# Substitutions in an antibody Fv modelled against a DUF1659 domain-containing protein

Target, a DUF1659 domain-containing protein from Eubacteriales: MVLESREFPSALQLVYDMGTDGDGKKITRRRSYSNVKPDAVDQDLYDVAITLIGLQTNVANQILVNEKTELVNV

Starting Fv, numbered sequentially along each chain: VH: EVQLVESGGGLVQPGGSLRLSCAASGFTFSYYSSVWVRQAPGKGLEWVAFISSDGSSTYYADTMKGRFTISRDNSKNTLYLQMNSLRAEDTAVYYCTRGLGGRRFGAVWGQGTLVTVSS VL: DIQMTQSPSSLSASVGDRVTITCSASSSIFRIYWYQQKPGKSPKPWIYRTSNLDSGVPSRFSGSGSGTDFTLTISSLQPEDFATYYCQHDYTKTPTFGQGTKVEIK

Modelled complex:
């Protein structure tokens, strides 16, 4: 049995503060950008995230990178 | 067993060219990115170049720009480094590396091949 | 580029000593990797993502840090631990190494 791990495309996710609803509960909105190359480095991802955040009016609370790895028995 | 084996090193004159190969075995080469790292005699490790698993992305250290080309042939399970316009300071052992467990490189190392650039 | 500076460049210590090696980045990064290299051998992966021991690494090794300052610690130095240790970042497209720290047994 030979187990290998294979990197899959990542997702860049921006979590925006959307204010509060009518009951005062905090609203957040997640924007996800899929098919990010697995070799994308943190500096480039951060620069892209900051650019995207700056092109819209809501405040971003988090910048997340969701990495995916496939476990394969070959 | 997982192995990376470098070859193609040797003695070359300044201004010359050399092509290094890294033969991969014991794993599915096309699943992984690869990196060349070098080490001059008595010195530290120096990152040289990166190539993604499908070859679509390549990155180089500034000191190698325009002189070195990383490439791969996934059908032959082989990584390459074409080195042109060689200089004395390129004298080093060249290592091929691979990622493992969610990291892109540095988890598996070959034994290295020596390149000597001397008149 | 991010410059990785290791301290000390070399050290001598006795079996049983606690040894600490530092790695400082020229600007803030998220994580580093450590490698062990013995004379005449290829480097071995040692610690990944700052604090996770690679397979087969003895529990006397540990890694920690954040921002610009990271450490590798050996709680009780053993004869087989003499080697050169390198740190490396993966924050940019140029994932540079520190210059190395040589650990020698007295």
């Amino acid at each position: 049995m030979v187990l290998e791990s294979r990197e899959f495309p990542s997702a860049l996710q921006l979590v925006y503060d959307m204010g509060t609803d009518g009951d005062g509960k905090k609203i957040t909105r997640r924007r996800s950008y899929s098919n990010v190359k697995p070799d994308a480095v943190d500096q480039d991802l951060y620069d892209v995230a900051i650019t995207l955040i700056g092109l819209q009016t809501n405040v971003a609370n988090q910048i997340l990178v969701n990495e995916k790895t496939e476990l394969v028995n070959v | 067993e997982v192995q990376l084996v470098e070859s193609g090193g040797g003695l070359v004159q300044p201004g010359g060219s050399l092509r290094l190969s890294c033969a991969a075995s014991g794993f599915t080469f096309s699943y992984y990115s690869s990196v060349w790292v070098r080490q001059a005699p008595g010195k530290g490790l120096e990152w040289v170049a990166f190539i993604s698993s499908d070859g679509s992305s390549t990155y180089y250290a500034d000191t190698m720009k325009g002189r070195f080309t990383i490439s791969r042939d996934n059908s032959k399970n082989t990584l390459y480094l074409q080195m042109n316009s060689l200089r004395a300071e390129d004298t080093a052992v060249y290592y091929c590396t691979r990622g493992l467990g969610g990291r892109r490189f540095g988890a598996v190392w070959g034994q290295g091949t020596l390149v000597t650039v001397s008149s | 580029d991010i410059q990785m500076t290791q301290s000390p460049s070399s050290l001598s210590a006795s079996v049983g000593d606690r040894v600490t090696i530092t790695c400082s980045a020229s600007s803030s990064i998220f994580r580093i990797y450590w490698y062990q290299q013995k004379p005449g051998k290829s480097p071995k992966p040692w610690i990944y993502r700052t604090s996770n021991l690679d397979s087969g690494v003895p529990s006397r090794f540990s890694g920690s840090g954040s921002g610009t300052d990271f450490t590798l610690t050996i709680s009780s130095l053993q004869p087989e631990d003499f080697a050169t240790y390198y740190c490396q970042h993966d924050y940019t497209k140029t994932p540079t190494f520190g210059q190395g720290t040589k650990v020698e047994i007295k």

All structures and changes in binding were computed, not measured.

## Heavy S57K/L100M

Heavy Ser57 (CDR-H2) hydrogen-bonded to target Asp39, and heavy Leu100 (CDR-H3) grazed target Ser5. The calculation strongly disfavored this mutant, leaving the starting design as the incumbent. No reliable pose emerged, so neither substitution could be singled out.

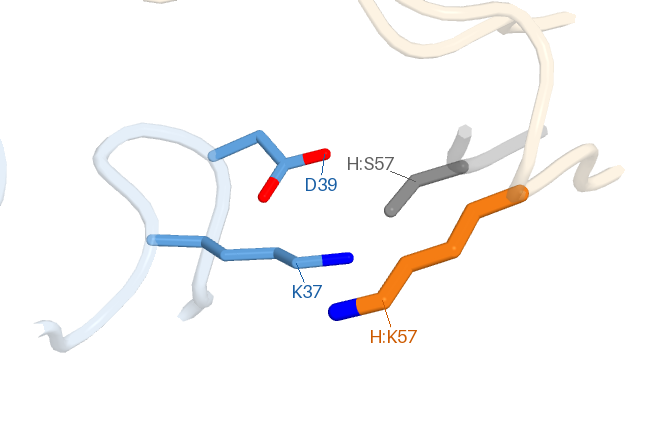
Heavy S57K near target Lys37 and Asp39, with the old side chain gray, the new one orange and target residues blue. Dashes in these pictures mark polar contacts in a single prediction; the text goes by what most predictions agree on, which may be fewer bonds.

## Heavy G26E/F50L

Heavy Gly26 (CDR-H1) had no persistent target contact, while heavy Phe50 (CDR-H2) lay against target Asp39. Predicted binding was weaker, and the incumbent stayed. The pose was uncertain, although leucine may have covered the Asp39 loop less well than a ring.

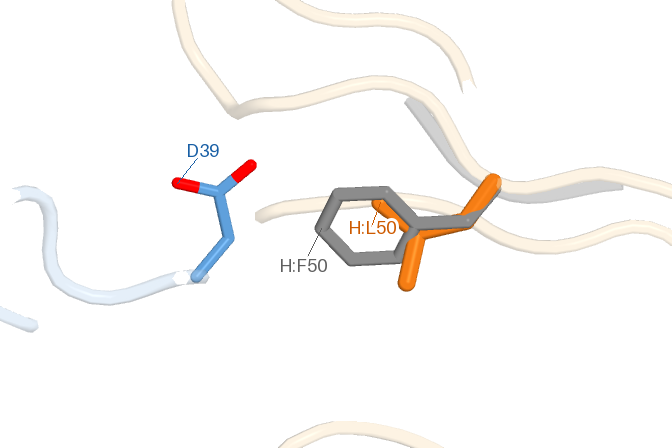
Heavy F50L near target Asp39.

## Heavy Y32K/light Y91F

Heavy Tyr32 (CDR-H1) packed against target Glu4 and hydrogen-bonded to it and to the target Ser5 backbone. Light Tyr91 (CDR-L3) met the target helix at Asp42 and Gln43 through packing and backbone hydrogen bonds. The calculation favored the mutant, which became the incumbent. Heavy Lys32 bonded to both backbone and side chain of target Ser5, and its charge plausibly suited this acidic strand. Light Phe91 kept the tyrosine's contacts.

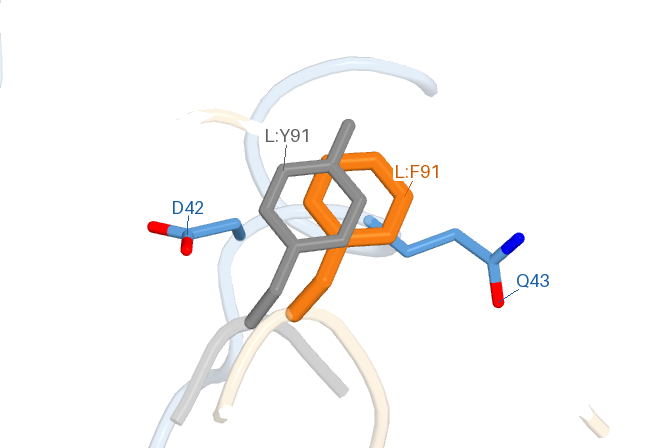
Light Y91F near target Asp42 and Gln43.

## Light R31N/F91Y

Light Arg31 (CDR-L1) formed a salt bridge with target Asp42, which light Phe91 also engaged along with target Gln43. Predicted binding weakened, and neither substitution was kept. Neutral light Asn31 made no lasting contact, and light Tyr91 lacked the backbone bond to target Asp42. Heavy Arg104 (CDR-H3) also released the backbone of target Asp39 and Ala40. Loosening around Asp42 was a likely cost.

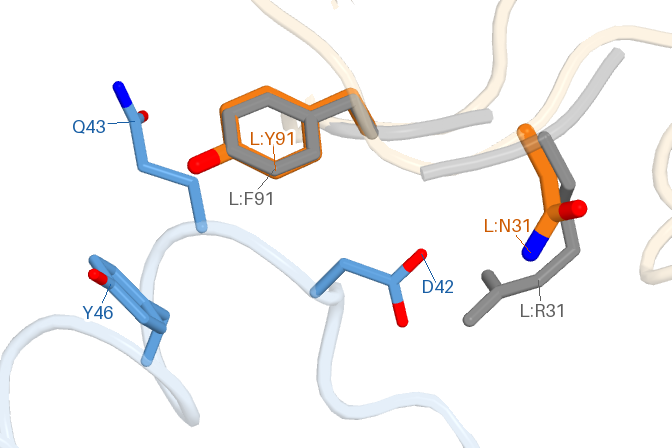
Light F91Y and R31N near target Asp42, Gln43 and Tyr46.

## Heavy L100N/light R31K

Heavy Leu100 only brushed target Ser5, whereas light Arg31 paired with target Asp42. With stronger predicted binding, this mutant replaced the incumbent. Heavy Asn100 remained peripheral, light Lys31 preserved the salt bridge, and heavy Arg104 lost its bonds to the target backbone. These contacts did not explain the gain.

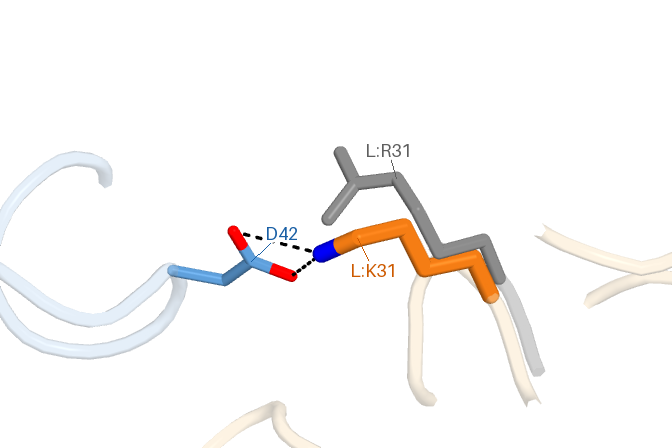
Light R31K near target Asp42.

## Heavy Y31F/light F91D

Heavy Tyr31 (CDR-H1) rested on target Glu4, Arg6 and Val72, and light Phe91 on target Asp42 and Gln43. Predicted binding was essentially unchanged, so the incumbent stood. Heavy Phe31 additionally reached target Val74, but light Asp91 gave up the ring packing and placed a like charge beside target Asp42. The effects may have cancelled.

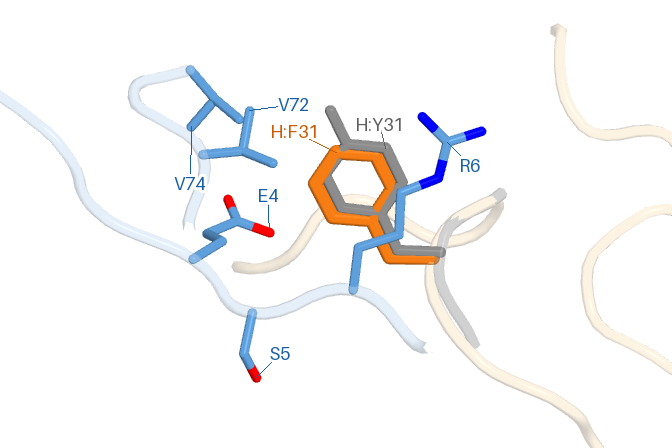
Heavy Y31F near target Glu4, Ser5, Arg6, Val72 and Val74.

## Heavy G102N/light F91W

Heavy Gly102 (CDR-H3) skimmed target Glu67, and light Phe91 packed and backbone-bonded with target Asp42 and Gln43. The mutant was disfavored by the calculation and dropped. Heavy Asn102 found no stable partner, although heavy Arg104 regained its bonds to the target backbone. Light Trp91 extended to target Tyr46 but lost the Asp42 backbone bond, perhaps because of its bulk.

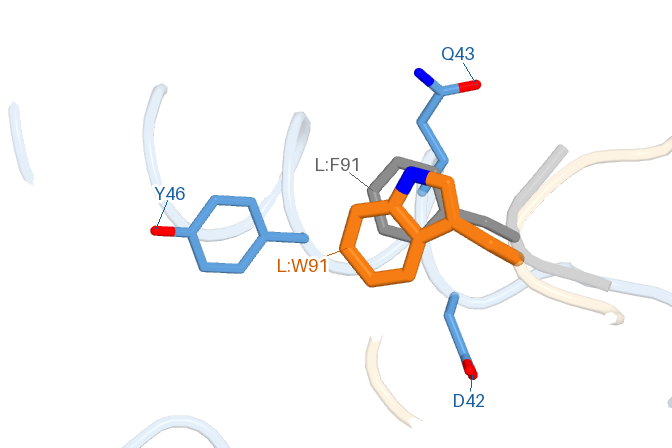
Light F91W near target Asp42, Gln43 and Tyr46.

## Heavy S53Y/light P95S

In the incumbent, heavy Ser53 (CDR-H2) hydrogen-bonded to target Glu7, while light Pro95 (CDR-L3) made no regular contact. Predicted binding was weaker, and the pair was discarded. Heavy Tyr53 moved onto target Pro38 and Asp39, and light Ser95 stayed uninvolved. Heavy Lys32 gained a salt bridge to target Glu7, but hydrogen bonds from heavy Ser57 to target Asp39 and light Phe91 to target Asp42 disappeared. The large ring possibly disturbed the fit.

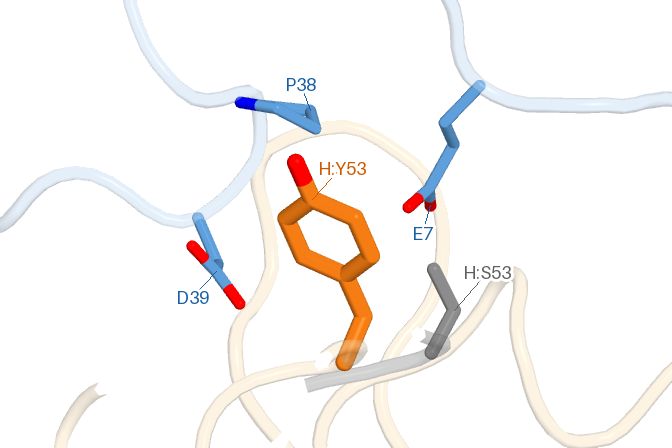
Heavy S53Y near target Glu7, Pro38 and Asp39.

## Heavy Y31F/G106A

Heavy Tyr31 covered target Glu4, Arg6 and Val72; heavy Gly106 (CDR-H3) had no consistent partner. The calculation favored this combination, and both substitutions were carried forward. Heavy Phe31 again reached target Val74, a suitably nonpolar neighbor. Heavy Ala106 made no contact but may have steadied CDR-H3, where Arg103 gained a salt bridge to target Glu67 and Arg104 a bond to the target Asp39 backbone.

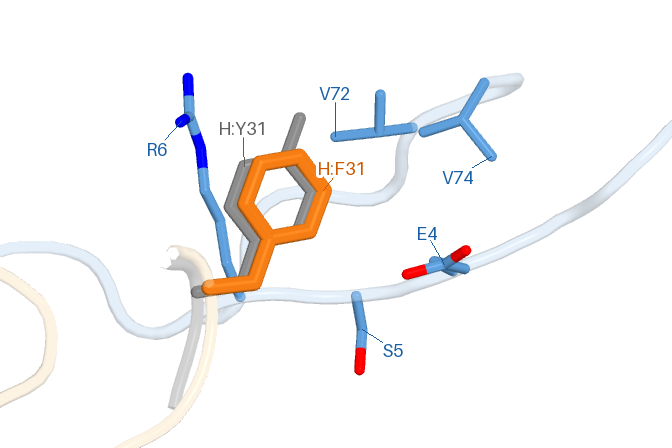
Heavy Y31F near target Glu4, Ser5, Arg6, Val72 and Val74.

## Heavy T28I/K32F

Heavy Thr28 (CDR-H1) hydrogen-bonded to target Glu4 through backbone and side chain, and heavy Lys32 bonded to target Ser5. Predicted binding became much weaker, and the incumbent remained. Heavy Ile28 and Phe32 merely packed against target Val74 and Ser5, respectively, and heavy Ser53 lost target Glu7. Nonpolar side chains apparently could not replace the hydrogen bonds along this strand.

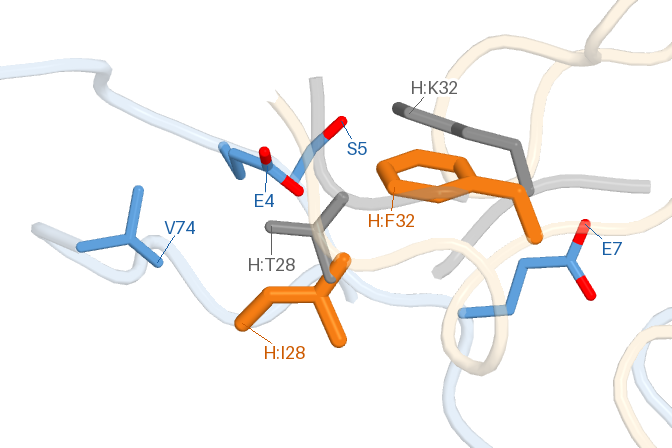
Heavy K32F and T28I near target Glu4, Ser5, Glu7 and Val74.

## Heavy F27N/S53R

Heavy Phe27 (CDR-H1) scarcely contacted target Glu4, and heavy Ser53 bonded to target Glu7. This mutant was strongly disfavored by the calculation and set aside. The pose shifted, with heavy Asn27 against target Glu4 and heavy Arg53 against target Pro38 and Asp39. Heavy Thr28 lost its bonds to target Glu4, and heavy Phe31 left target Val72. Crowding at heavy 53, or loss of a ring supporting CDR-H1, could have been responsible.

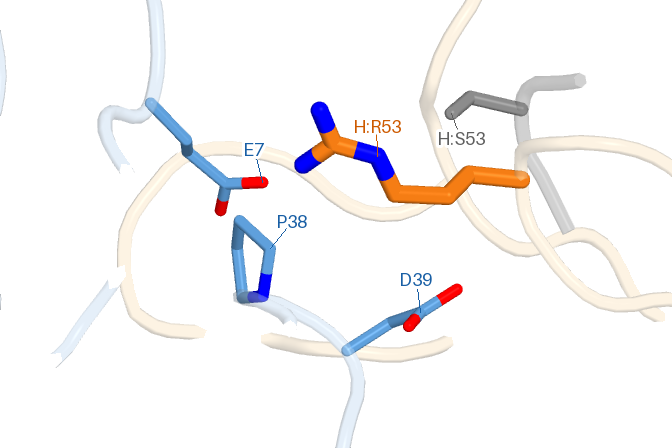
Heavy S53R near target Glu7, Pro38 and Asp39, with the old binder superposed on the new pose.

## Heavy K32Y/light K31R

Heavy Lys32 hydrogen-bonded to target Ser5, and light Lys31 paired with target Asp42. Restoring the starting residues weakened predicted binding, so both lysines stayed. Light Arg31 kept the salt bridge, but heavy Tyr32 only grazed target Glu4 and Ser5. The missing Ser5 bonds offered the most visible explanation.

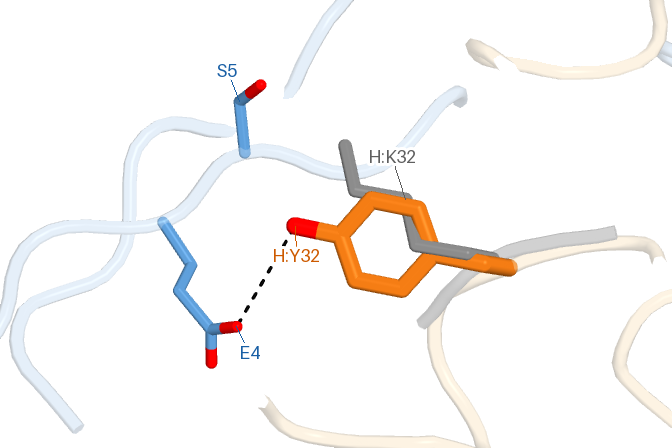
Heavy K32Y near target Glu4 and Ser5.

## Heavy F31H/K32R

Heavy Phe31 spanned target Glu4, Arg6, Val72 and Val74, next to the bonds between heavy Lys32 and target Ser5. The calculation disfavored the mutant, and the incumbent held. Heavy Arg32 preserved those bonds, whereas heavy His31 engaged only target Arg6. Lost nonpolar packing probably outweighed new hydrogen bonds, including those from heavy Ser33 to target Glu7.

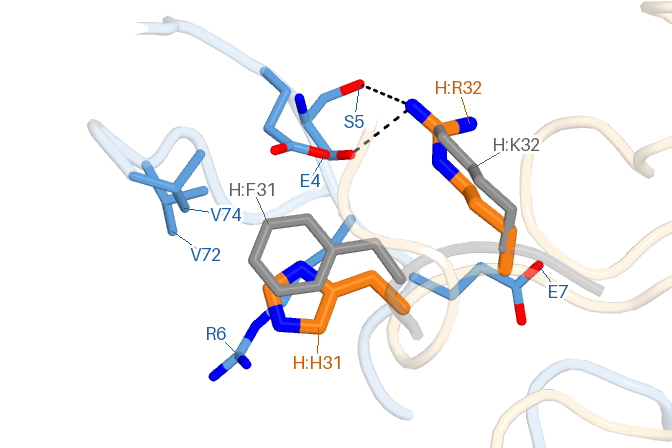
Heavy F31H and K32R near target Glu4, Ser5, Arg6, Glu7, Val72 and Val74.

## Heavy F31Y/light K31R

Heavy Phe31 lay across target Glu4, Arg6, Val72 and Val74, and light Lys31 bridged to target Asp42. Weaker predicted binding left the incumbent in place. Both replacements kept these contacts, while heavy Arg103 gained target Asp42 and light Phe30 (CDR-L1) lost target Tyr46. The contacts gave no clear reason for the decline.

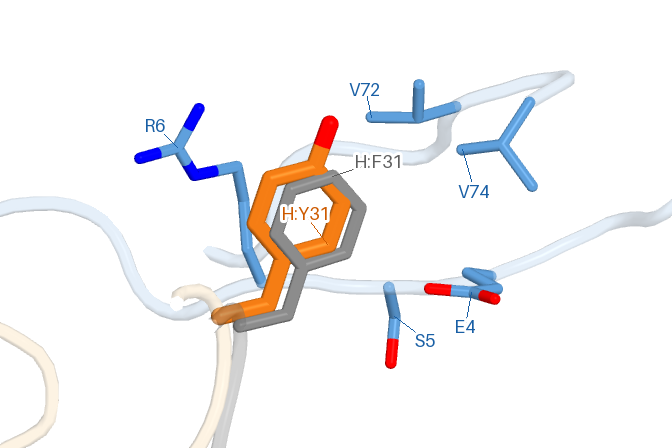
Heavy F31Y near target Glu4, Ser5, Arg6, Val72 and Val74.

## Heavy R104N/light F91H

Heavy Arg104 bonded to the target Asp39 backbone, and light Phe91 sat against target Asp42 and Gln43. The calculation showed no real preference, and the incumbent was retained. Heavy Asn104 lost contact, while light His91 kept the packing and backbone bonds and added a hydrogen bond to target Gln43, possibly in compensation.

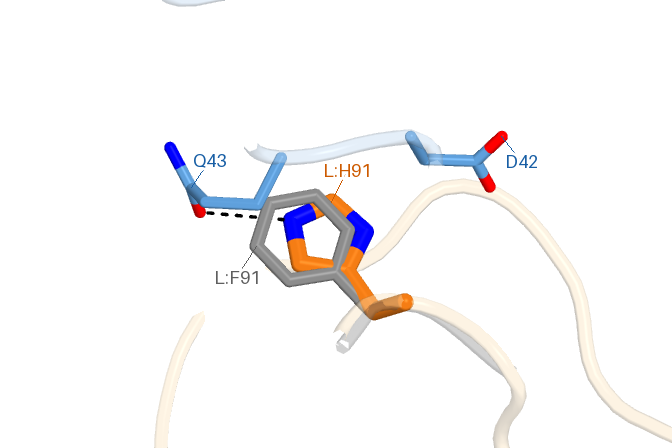
Light F91H near target Asp42 and Gln43.

## Heavy F31E/S57R

Heavy Phe31 packed on target Glu4, Arg6, Val72 and Val74, and heavy Ser57 bonded to target Asp39. Predicted binding was weaker, and the mutant was not adopted. Heavy Glu31 retained only target Arg6, and heavy Ser53 lost target Glu7. Heavy Arg57 formed a salt bridge with target Asp39 but approached target Lys37. Lost packing and charge repulsion may both have contributed.

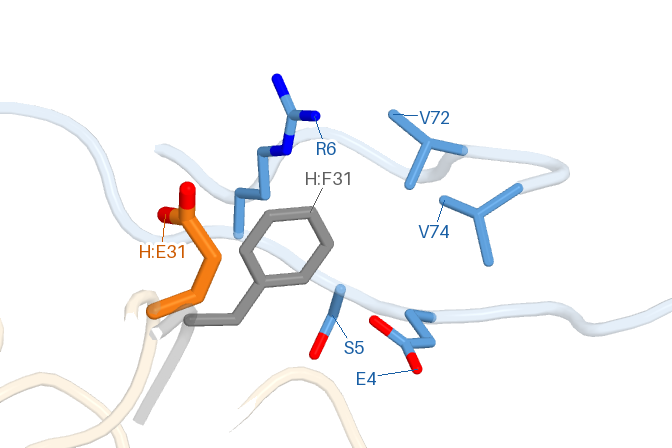
Heavy F31E near target Glu4, Ser5, Arg6, Val72 and Val74.

## Final design and target preferences

The best design carried heavy Y31F/Y32K/L100N/G106A and light R31K/Y91F. Its predicted binding was much stronger than that of the starting Fv, with moderate confidence in the modelled interface.

Final sequence: VH: EVQLVESGGGLVQPGGSLRLSCAASGFTFSFKSSVWVRQAPGKGLEWVAFISSDGSSTYYADTMKGRFTISRDNSKNTLYLQMNSLRAEDTAVYYCTRGNGGRRFAAVWGQGTLVTVSS VL: DIQMTQSPSSLSASVGDRVTITCSASSSIFKIYWYQQKPGKSPKPWIYRTSNLDSGVPSRFSGSGSGTDFTLTISSLQPEDFATYYCQHDFTKTPTFGQGTKVEIK

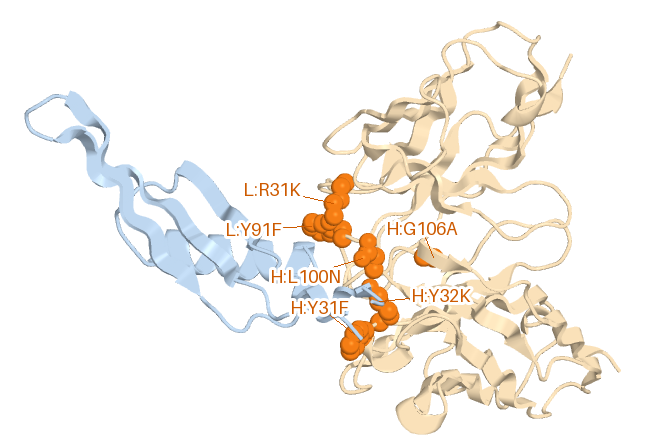
The final complex, with the target pale blue, the binder pale orange and side chains differing from the start as orange spheres.

Because substitutions came in pairs, individual preferences remained inferences. Along the target's Glu4–Glu7 strand, the predictions favored hydrogen bonding from heavy Thr28, Lys32 and Ser53, with heavy Phe31 reaching across to target Val72 and Val74. At the target Asp39 loop, they favored keeping heavy Phe50 and the small, polar heavy Ser57.

At the target helix, they favored light Lys31 opposite Asp42 and a modest ring at light 91, phenylalanine or perhaps histidine, that preserved backbone bonding. Further positive charges met the target's acids: light Lys93 at Asp44, and light Arg49 and heavy Arg103 at Glu67.

The calculation generally disfavored mutants with nonpolar residues at heavy 28 and 32, histidine or glutamate at heavy 31, bulk at heavy 53, long cations at heavy 57, a neutral light 31 or tryptophan at light 91.